# Fitting a nanobody loop to a PqqD family protein

A phenylalanine sits on one helix of our target, among aliphatic side chains and with acidic residues close by. Together with a neighbouring helix and a short strand, it forms the site explored here. The target is a PqqD family protein from an unclassified Candidatus Omnitrophota bacterium, and the sequence may be just one domain of it.

Target sequence: MVTSGFWNRVYRKNSNFIAREIAGEIIIVPIKREAQELSAIYNLSNEVAVRIWKLINGKRTLSEIKEKILQEFDVKEQQLKKDLREFIADLEKVGAVKKK

The binder is a 120-residue nanobody, numbered sequentially along its chain rather than by an antibody scheme.

Starting nanobody: DVQLVESGGGLVQAGGSLGLSCAASGTTSKTFTMGWYRQAPGKQREMVATSSSGGRTNYADSAKGRFTISRDNAKNTVYLQMNSLKPEDTAVYYCNYQAKRPFGGTLTYWGQGTQVTVSS

All structures and binding effects described here are computed, not measured in a lab.

The starting nanobody engages the target through its CDR3 loop. Binder F103 nestles among target N46, V48, A49, I52, L80, D83, L84 and that phenylalanine, F87. Binder R101 forms salt bridges with target E86 and D90, while binder T106 and T108 pair backbone to backbone with N43 and I41 of the target strand. Each step applies substitutions to the best design so far and is judged against it.

## 1. G105V

Predicted binding is reduced. Binder G105, in CDR3, only grazes target Y42 and N43, and with valine the nanobody has no reliable placement. A branched side chain may crowd the strand or restrict a backbone shape that glycine allows. The starting design stays.

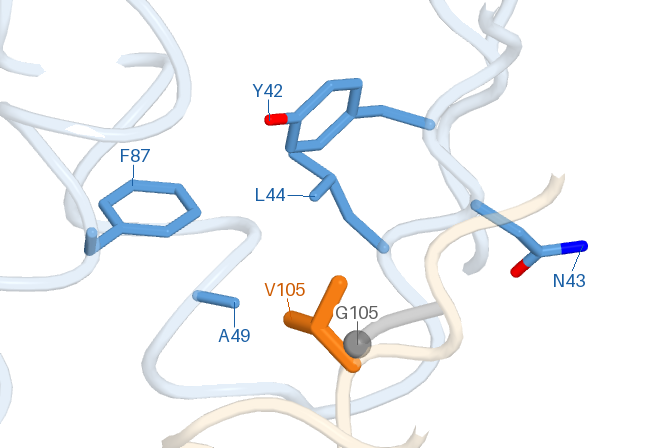
G105V near target Y42, N43, L44, A49 and F87, with the old side chain in gray, the new one in orange and target residues in blue. In every panel, a dashed line is a polar contact in that particular model; only those that persist from model to model count as bonds in the text.

## 2. P102V

This variant is expected to be a stronger binder. Proline rests against target D83 and E86, and valine keeps both while also reaching F87. That added hydrophobic contact plausibly outweighs two losses, binder R101 from target Y42 and binder F103 from target L84. V102 is carried forward.

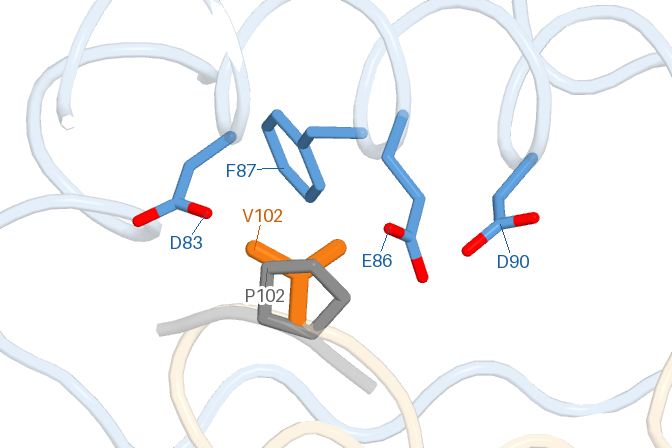
P102V beside target D83, E86, F87 and D90.

## 3. G105S + L107W

Predicted binding improves, and both substitutions are kept. Binder L107 contacts target Y42, D90 and V94. Tryptophan retains the first two and trades V94 for L44 and L91, while binder Y109 gains contact with Y42. S105 only brushes target N43, L44, A49 and F87. The broad indole, spanning strand and helix, is the likelier contributor, but the two changes are not separated.

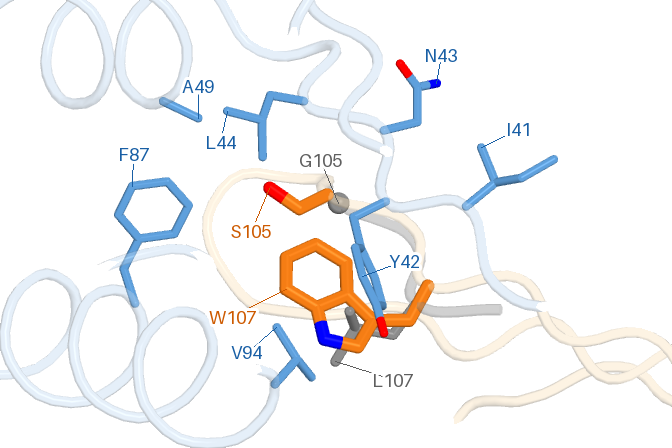
L107W and G105S with target Y42, N43, L44, F87 and V94.

## 4. R101P + G104L

Predicted binding falls sharply. Binder R101 had salt bridges to target E86 and D90, and G104 a backbone hydrogen bond to target S45. The variant cannot be placed with confidence. Proline removes the charge and both substitutions restrict the backbone, so either could be responsible. Neither is kept.

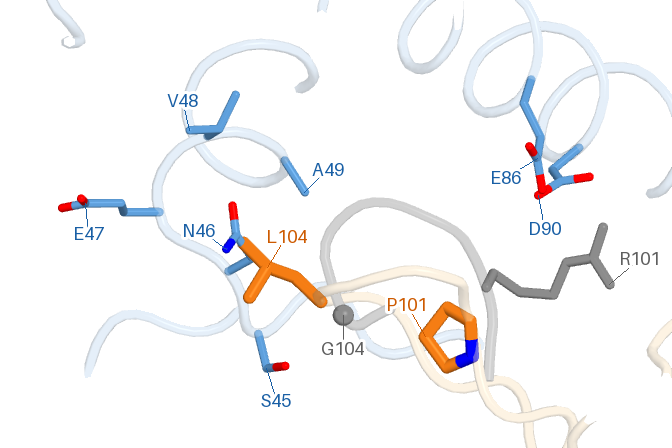
G104L and R101P, laid onto the earlier design's pose, near target S45, N46, E86 and D90.

## 5. F103I

A much weaker binder is expected. Binder F103 lies in a pocket lined by target N46, V48, A49, I52, L80, D83 and F87, and isoleucine yields no dependable complex. Hydrophobicity alone seems insufficient: a shorter, branched side chain probably cannot fill the space of a flat ring. F103 stays.

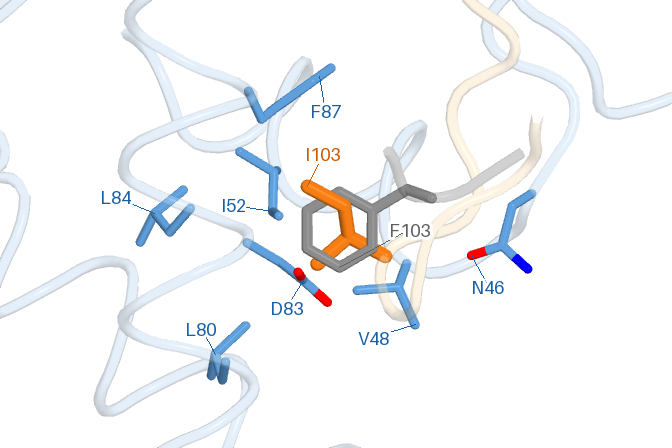
F103I among target V48, I52, L80, D83 and F87.

## 6. S105H + W107M

Predicted binding is greatly reduced, and the pair is dropped. No convincing arrangement replaces the light contacts of binder S105 or those of W107 with target Y42, L44, D90 and L91. Histidine may be too bulky at 105, and methionine offers less surface than tryptophan.

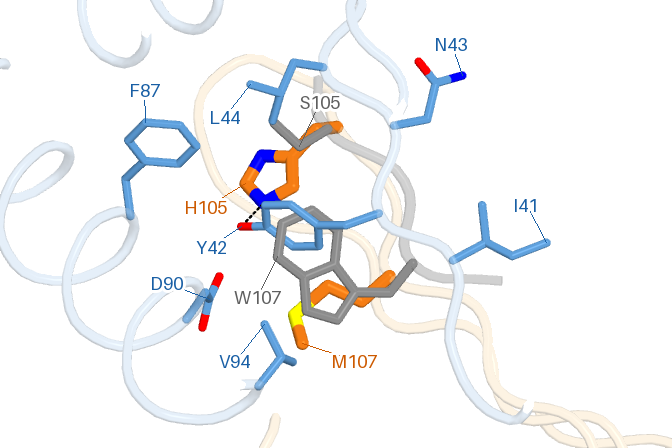
W107M and S105H near target Y42, L44, F87 and D90.

## 7. S105L + T106A

This pair is expected to bind far more weakly and is discarded. Binder T106 had paired with the backbone of target N43, but the variant's position is now uncertain. Alanine can make the same backbone bond, though it favors strands less than threonine does. Leucine may also crowd the space that serine occupied.

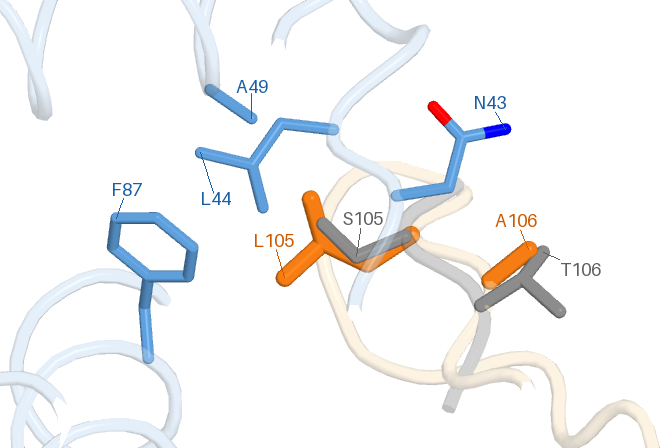
S105L and T106A beside target N43, L44, A49 and F87.

## 8. G104F + S105P + Y109N

Predicted binding drops steeply, so none is retained. Binder G104 had bonded to target S45, S105 had skimmed the strand, and Y109 had leaned on target A40 and Y42. No trustworthy pose emerges. Added bulk, a stiffer loop and a lost aromatic ring are all possible causes.

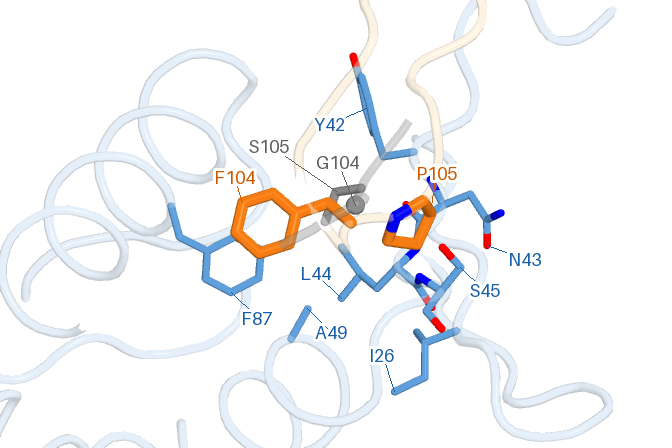
G104F and S105P, laid onto the earlier design's pose, near target N43, L44, S45 and F87.

## 9. R101Y + F103L + T108S

The expectation is a weaker binder, and the best design so far stands. Binder Y101 lies against target D90 in place of arginine's salt bridges. L103 still meets target V48, A49, D83 and F87 but misses N46, I52 and L80. S108 preserves the backbone bond to target I41. An underfilled pocket and lost charge pairing could both contribute.

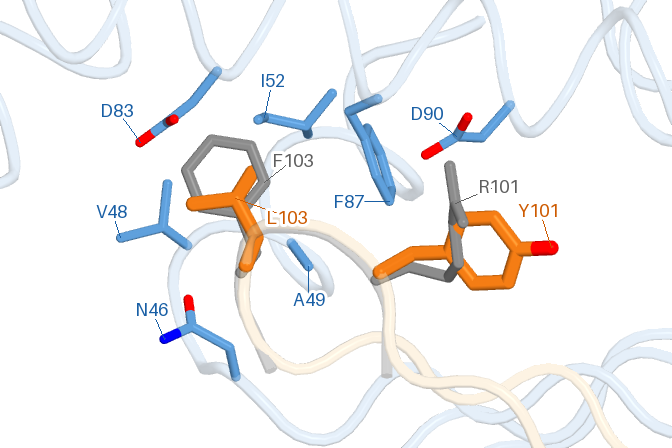
F103L and R101Y with target V48, A49, I52, F87 and D90.

## 10. F103Y + Y109H

Predicted binding is much reduced, and both are rejected. With no well-defined complex, neither the pocket contacts of binder F103 nor those of Y109 with target A40 and Y42 can be confirmed. Burying a tyrosine hydroxyl in a largely hydrophobic pocket may be costly, though the smaller, more polar histidine could share the blame.

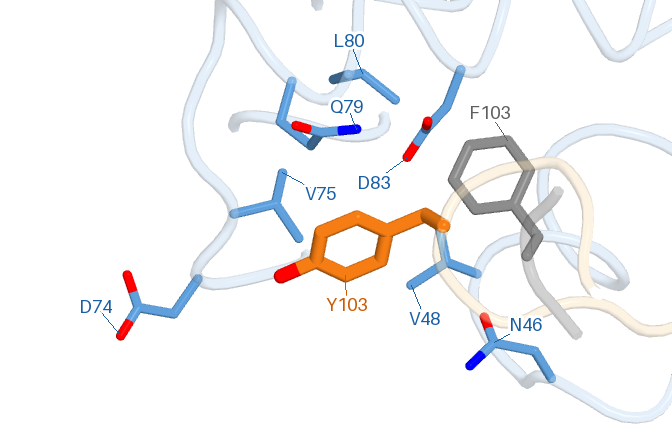
F103Y near target N46, V48, L80 and D83.

## 11. S105Q

Glutamine is expected to make a far weaker binder. It presses against target L44 and A49, which serine only brushed, but binder F103 loses target L80 and G104 loses its bond to target S45. The longer side chain seems to push the loop out of place. With step 1, this suggests little room at 105, and serine stays.

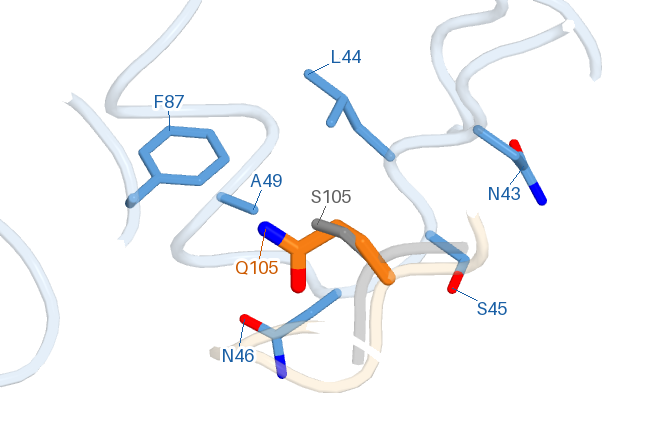
S105Q among target N43, L44, S45, A49 and F87.

## 12. S29D + G104D

Predicted binding is improved, and both aspartates are carried forward. Binder position 29, in CDR1, has no lasting target contact before or after. D104 only grazes target S45, giving up glycine's hydrogen bond. Binder R101 also loses both salt bridges, and F103 loses target L80. These contacts do not explain the gain, but they suggest the salt bridges are dispensable.

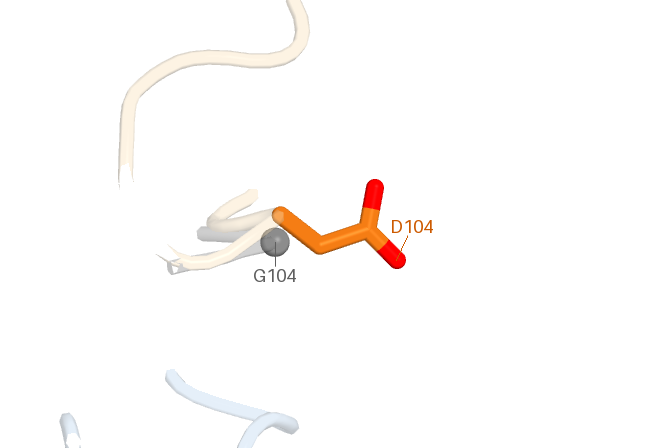
G104D, with no target residue close enough to be drawn.

## 13. R101Y

This substitution lowers predicted binding and is not kept. Binder R101 now only skims target D90, whereas tyrosine rests against it. Binder K30 gains salt bridges to target E86 and D90, and binder D1 hydrogen-bonds to target Y42. The added contacts leave the decline unexplained, although a positive side chain may simply suit this acidic patch better.

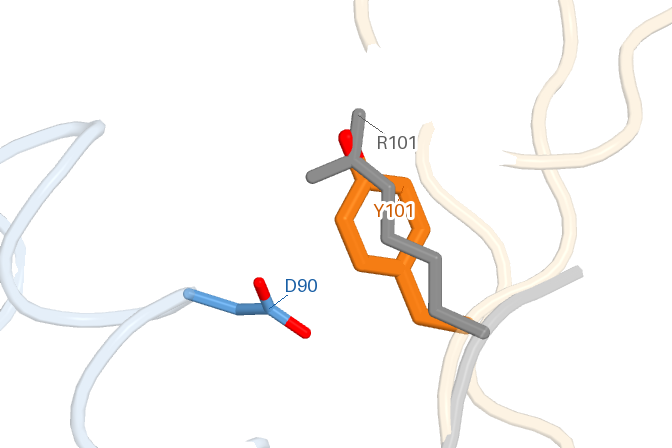
R101Y beside target D90.

## 14. V102T + W107L + T108S

A far weaker binder is predicted, and the set is dropped. In the best design so far, binder W107 contacts target Y42, D90, L91 and V94; leucine reaches only Y42 and V94. T102 loses valine's contact with target F87, binder Y109 leaves target Y42, and S108 keeps its backbone bond. Gains by binder R101, F103 and S105, with target D90, L80 and Y42 respectively, apparently cannot offset the lost hydrophobic coverage.

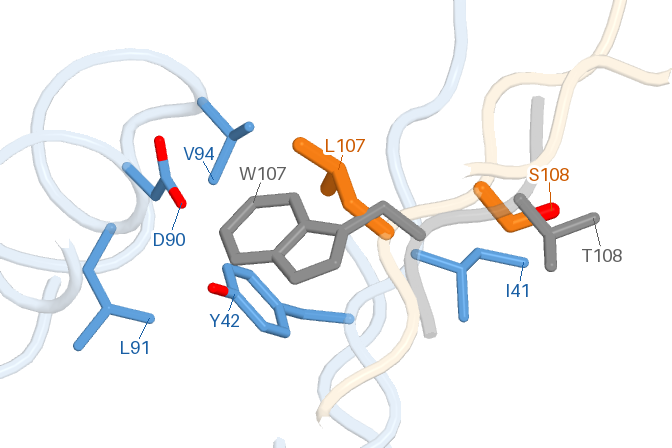
W107L and T108S with target I41, Y42, D90, L91 and V94.

## 15. R101K + T106I + W107L

Predicted binding is reduced, leaving the best design so far unchanged. Binder K101 lightly touches target Y42 as well as D90, and I106 retains the backbone bond to target N43. Leucine at 107 again gives up target D90 and L91, while binder S105 replaces Y109 against Y42. The smaller side chain at 107 is the natural suspect.

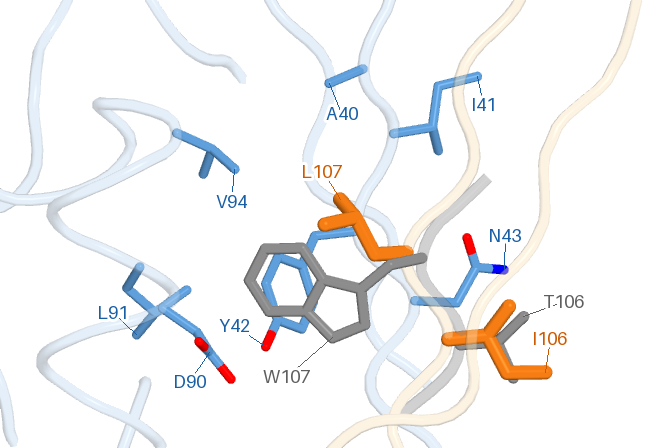
W107L and T106I near target Y42, N43, D90, L91 and V94.

## 16. T106I + W107L + T108S

This combination is expected to bind much more weakly and is set aside. Both backbone bonds to the target strand survive. Binder R101 regains a salt bridge to target D90, and S105 touches and hydrogen-bonds to target Y42. Yet L107 once more misses D90 and L91, and binder Y109 loses Y42. Both larger declines with W107L also include T108S, hinting that threonine's preference for strands helps at 108.

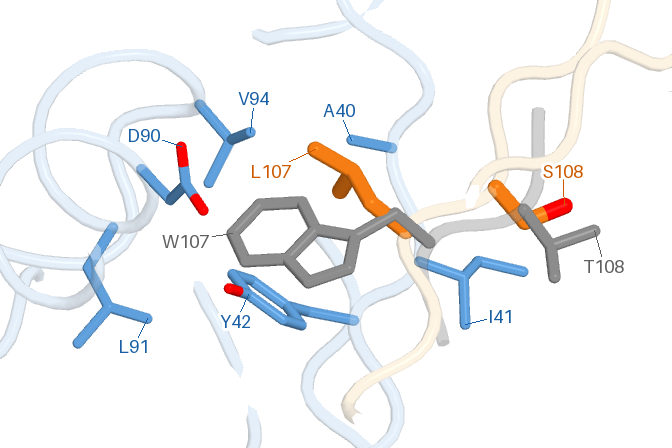
W107L and T108S near target A40, I41, Y42, D90 and L91.

## 17. T28I + R101K + T106I

A stronger binder is expected, and all three are adopted. In CDR1, I28 loses threonine's faint contact with target K93. Binder K101 grazes target D90 as arginine did, I106 keeps the bond to target N43, and W107 swaps target V94 for L44. These small shifts do not identify a cause. Step 15 shares two of the substitutions, so the contrast supports tryptophan at 107, although T28I also differs.

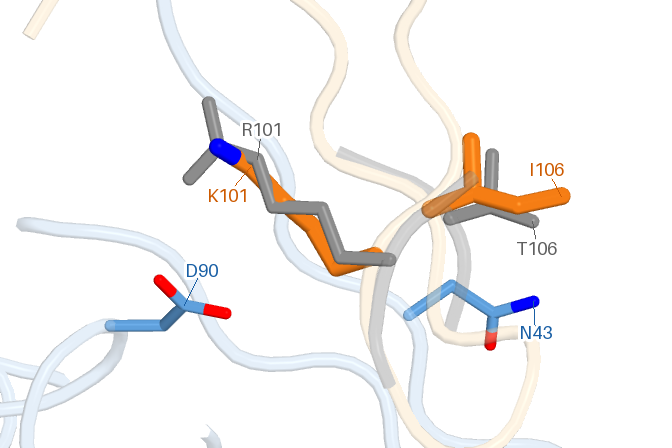
T106I and R101K beside target N43 and D90.

## 18. F103S

Predicted binding is sharply reduced. Binder F103 contacts target N46, V48, A49, I52, D83 and F87, and with serine no credible placement remains. A small polar side chain would presumably leave the hydrophobic pocket mostly empty. Phenylalanine is retained.

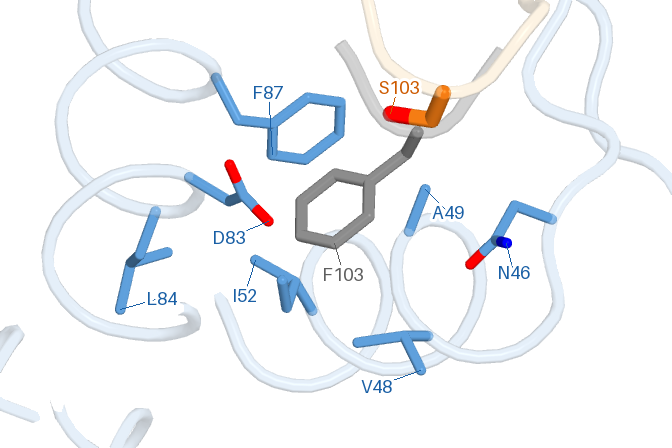
F103S, laid onto the earlier design's pose, among target V48, A49, I52 and F87.

## 19. K101I + I106V

The variant is expected to be a weaker binder and is not adopted. Binder I101 sits more firmly against target D90 than lysine did, and V106 preserves the bond to target N43. Binder S105 and W107 add contacts with target L44 and V94, respectively. Losing a positive charge beside an acid may matter, as in step 13, but the valine's effect cannot be separated out.

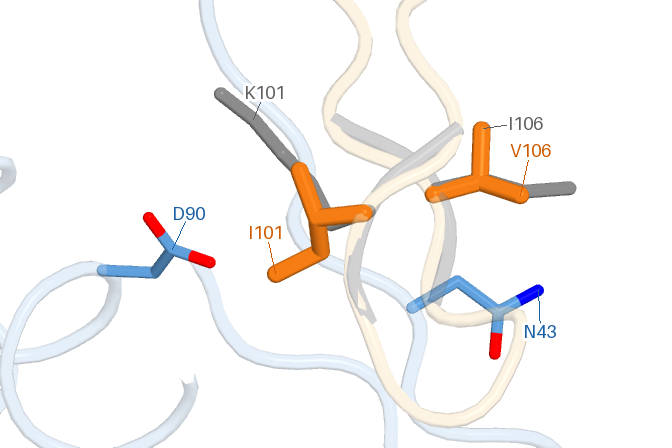
I106V and K101I beside target N43 and D90.

## What this target wants from a binder

The best design overall comes from step 17 and is expected to be a much stronger binder than the starting nanobody. It carries T28I + S29D + R101K + P102V + G104D + G105S + T106I + L107W.

Final nanobody: DVQLVESGGGLVQAGGSLGLSCAASGTIDKTFTMGWYRQAPGKQREMVATSSSGGRTNYADSAKGRFTISRDNAKNTVYLQMNSLKPEDTAVYYCNYQAKKVFDSIWTYWGQGTQVTVSS

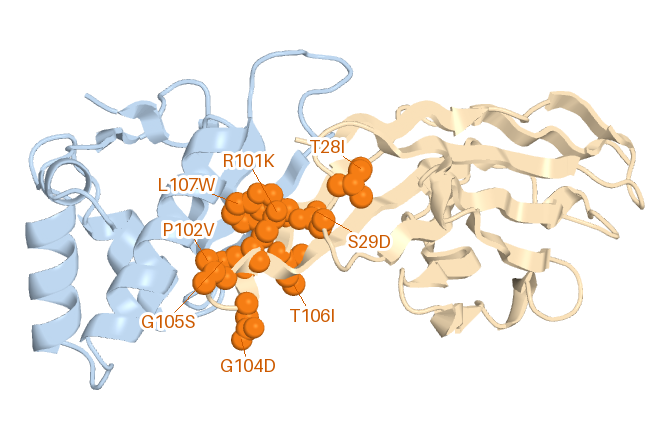
The whole final complex, with the target in pale blue, the binder in pale orange and side chains that differ from the start as orange spheres.

In this confidently modelled complex, CDR3 carries most of the interface. The predictions favor phenylalanine at binder 103, filling the pocket around target V48, A49, I52 and F87, with valine at 102 also reaching F87. They favor tryptophan at 107, across target Y42, L44, D90 and L91, and retain tyrosine at 109 against A40 and Y42.

Binder 106 and 108 pair with the backbone of target N43 and I41, and beta-branched isoleucine and threonine suit those positions. At the edges, framework W110 makes a backbone bond to target S39, and T27 in CDR1 rests on target K93. The predictions also favor a small residue such as serine at 105 and lysine or arginine at 101, even without a steady salt bridge. Aspartate is accommodated at 104.

They argue against replacing F103, adding bulk at 105 or shrinking W107. Proline in place of 101 or 105, large hydrophobic residues at 104 and serine at 108 appear only in combinations with reduced predicted binding, so those cautions are less certain.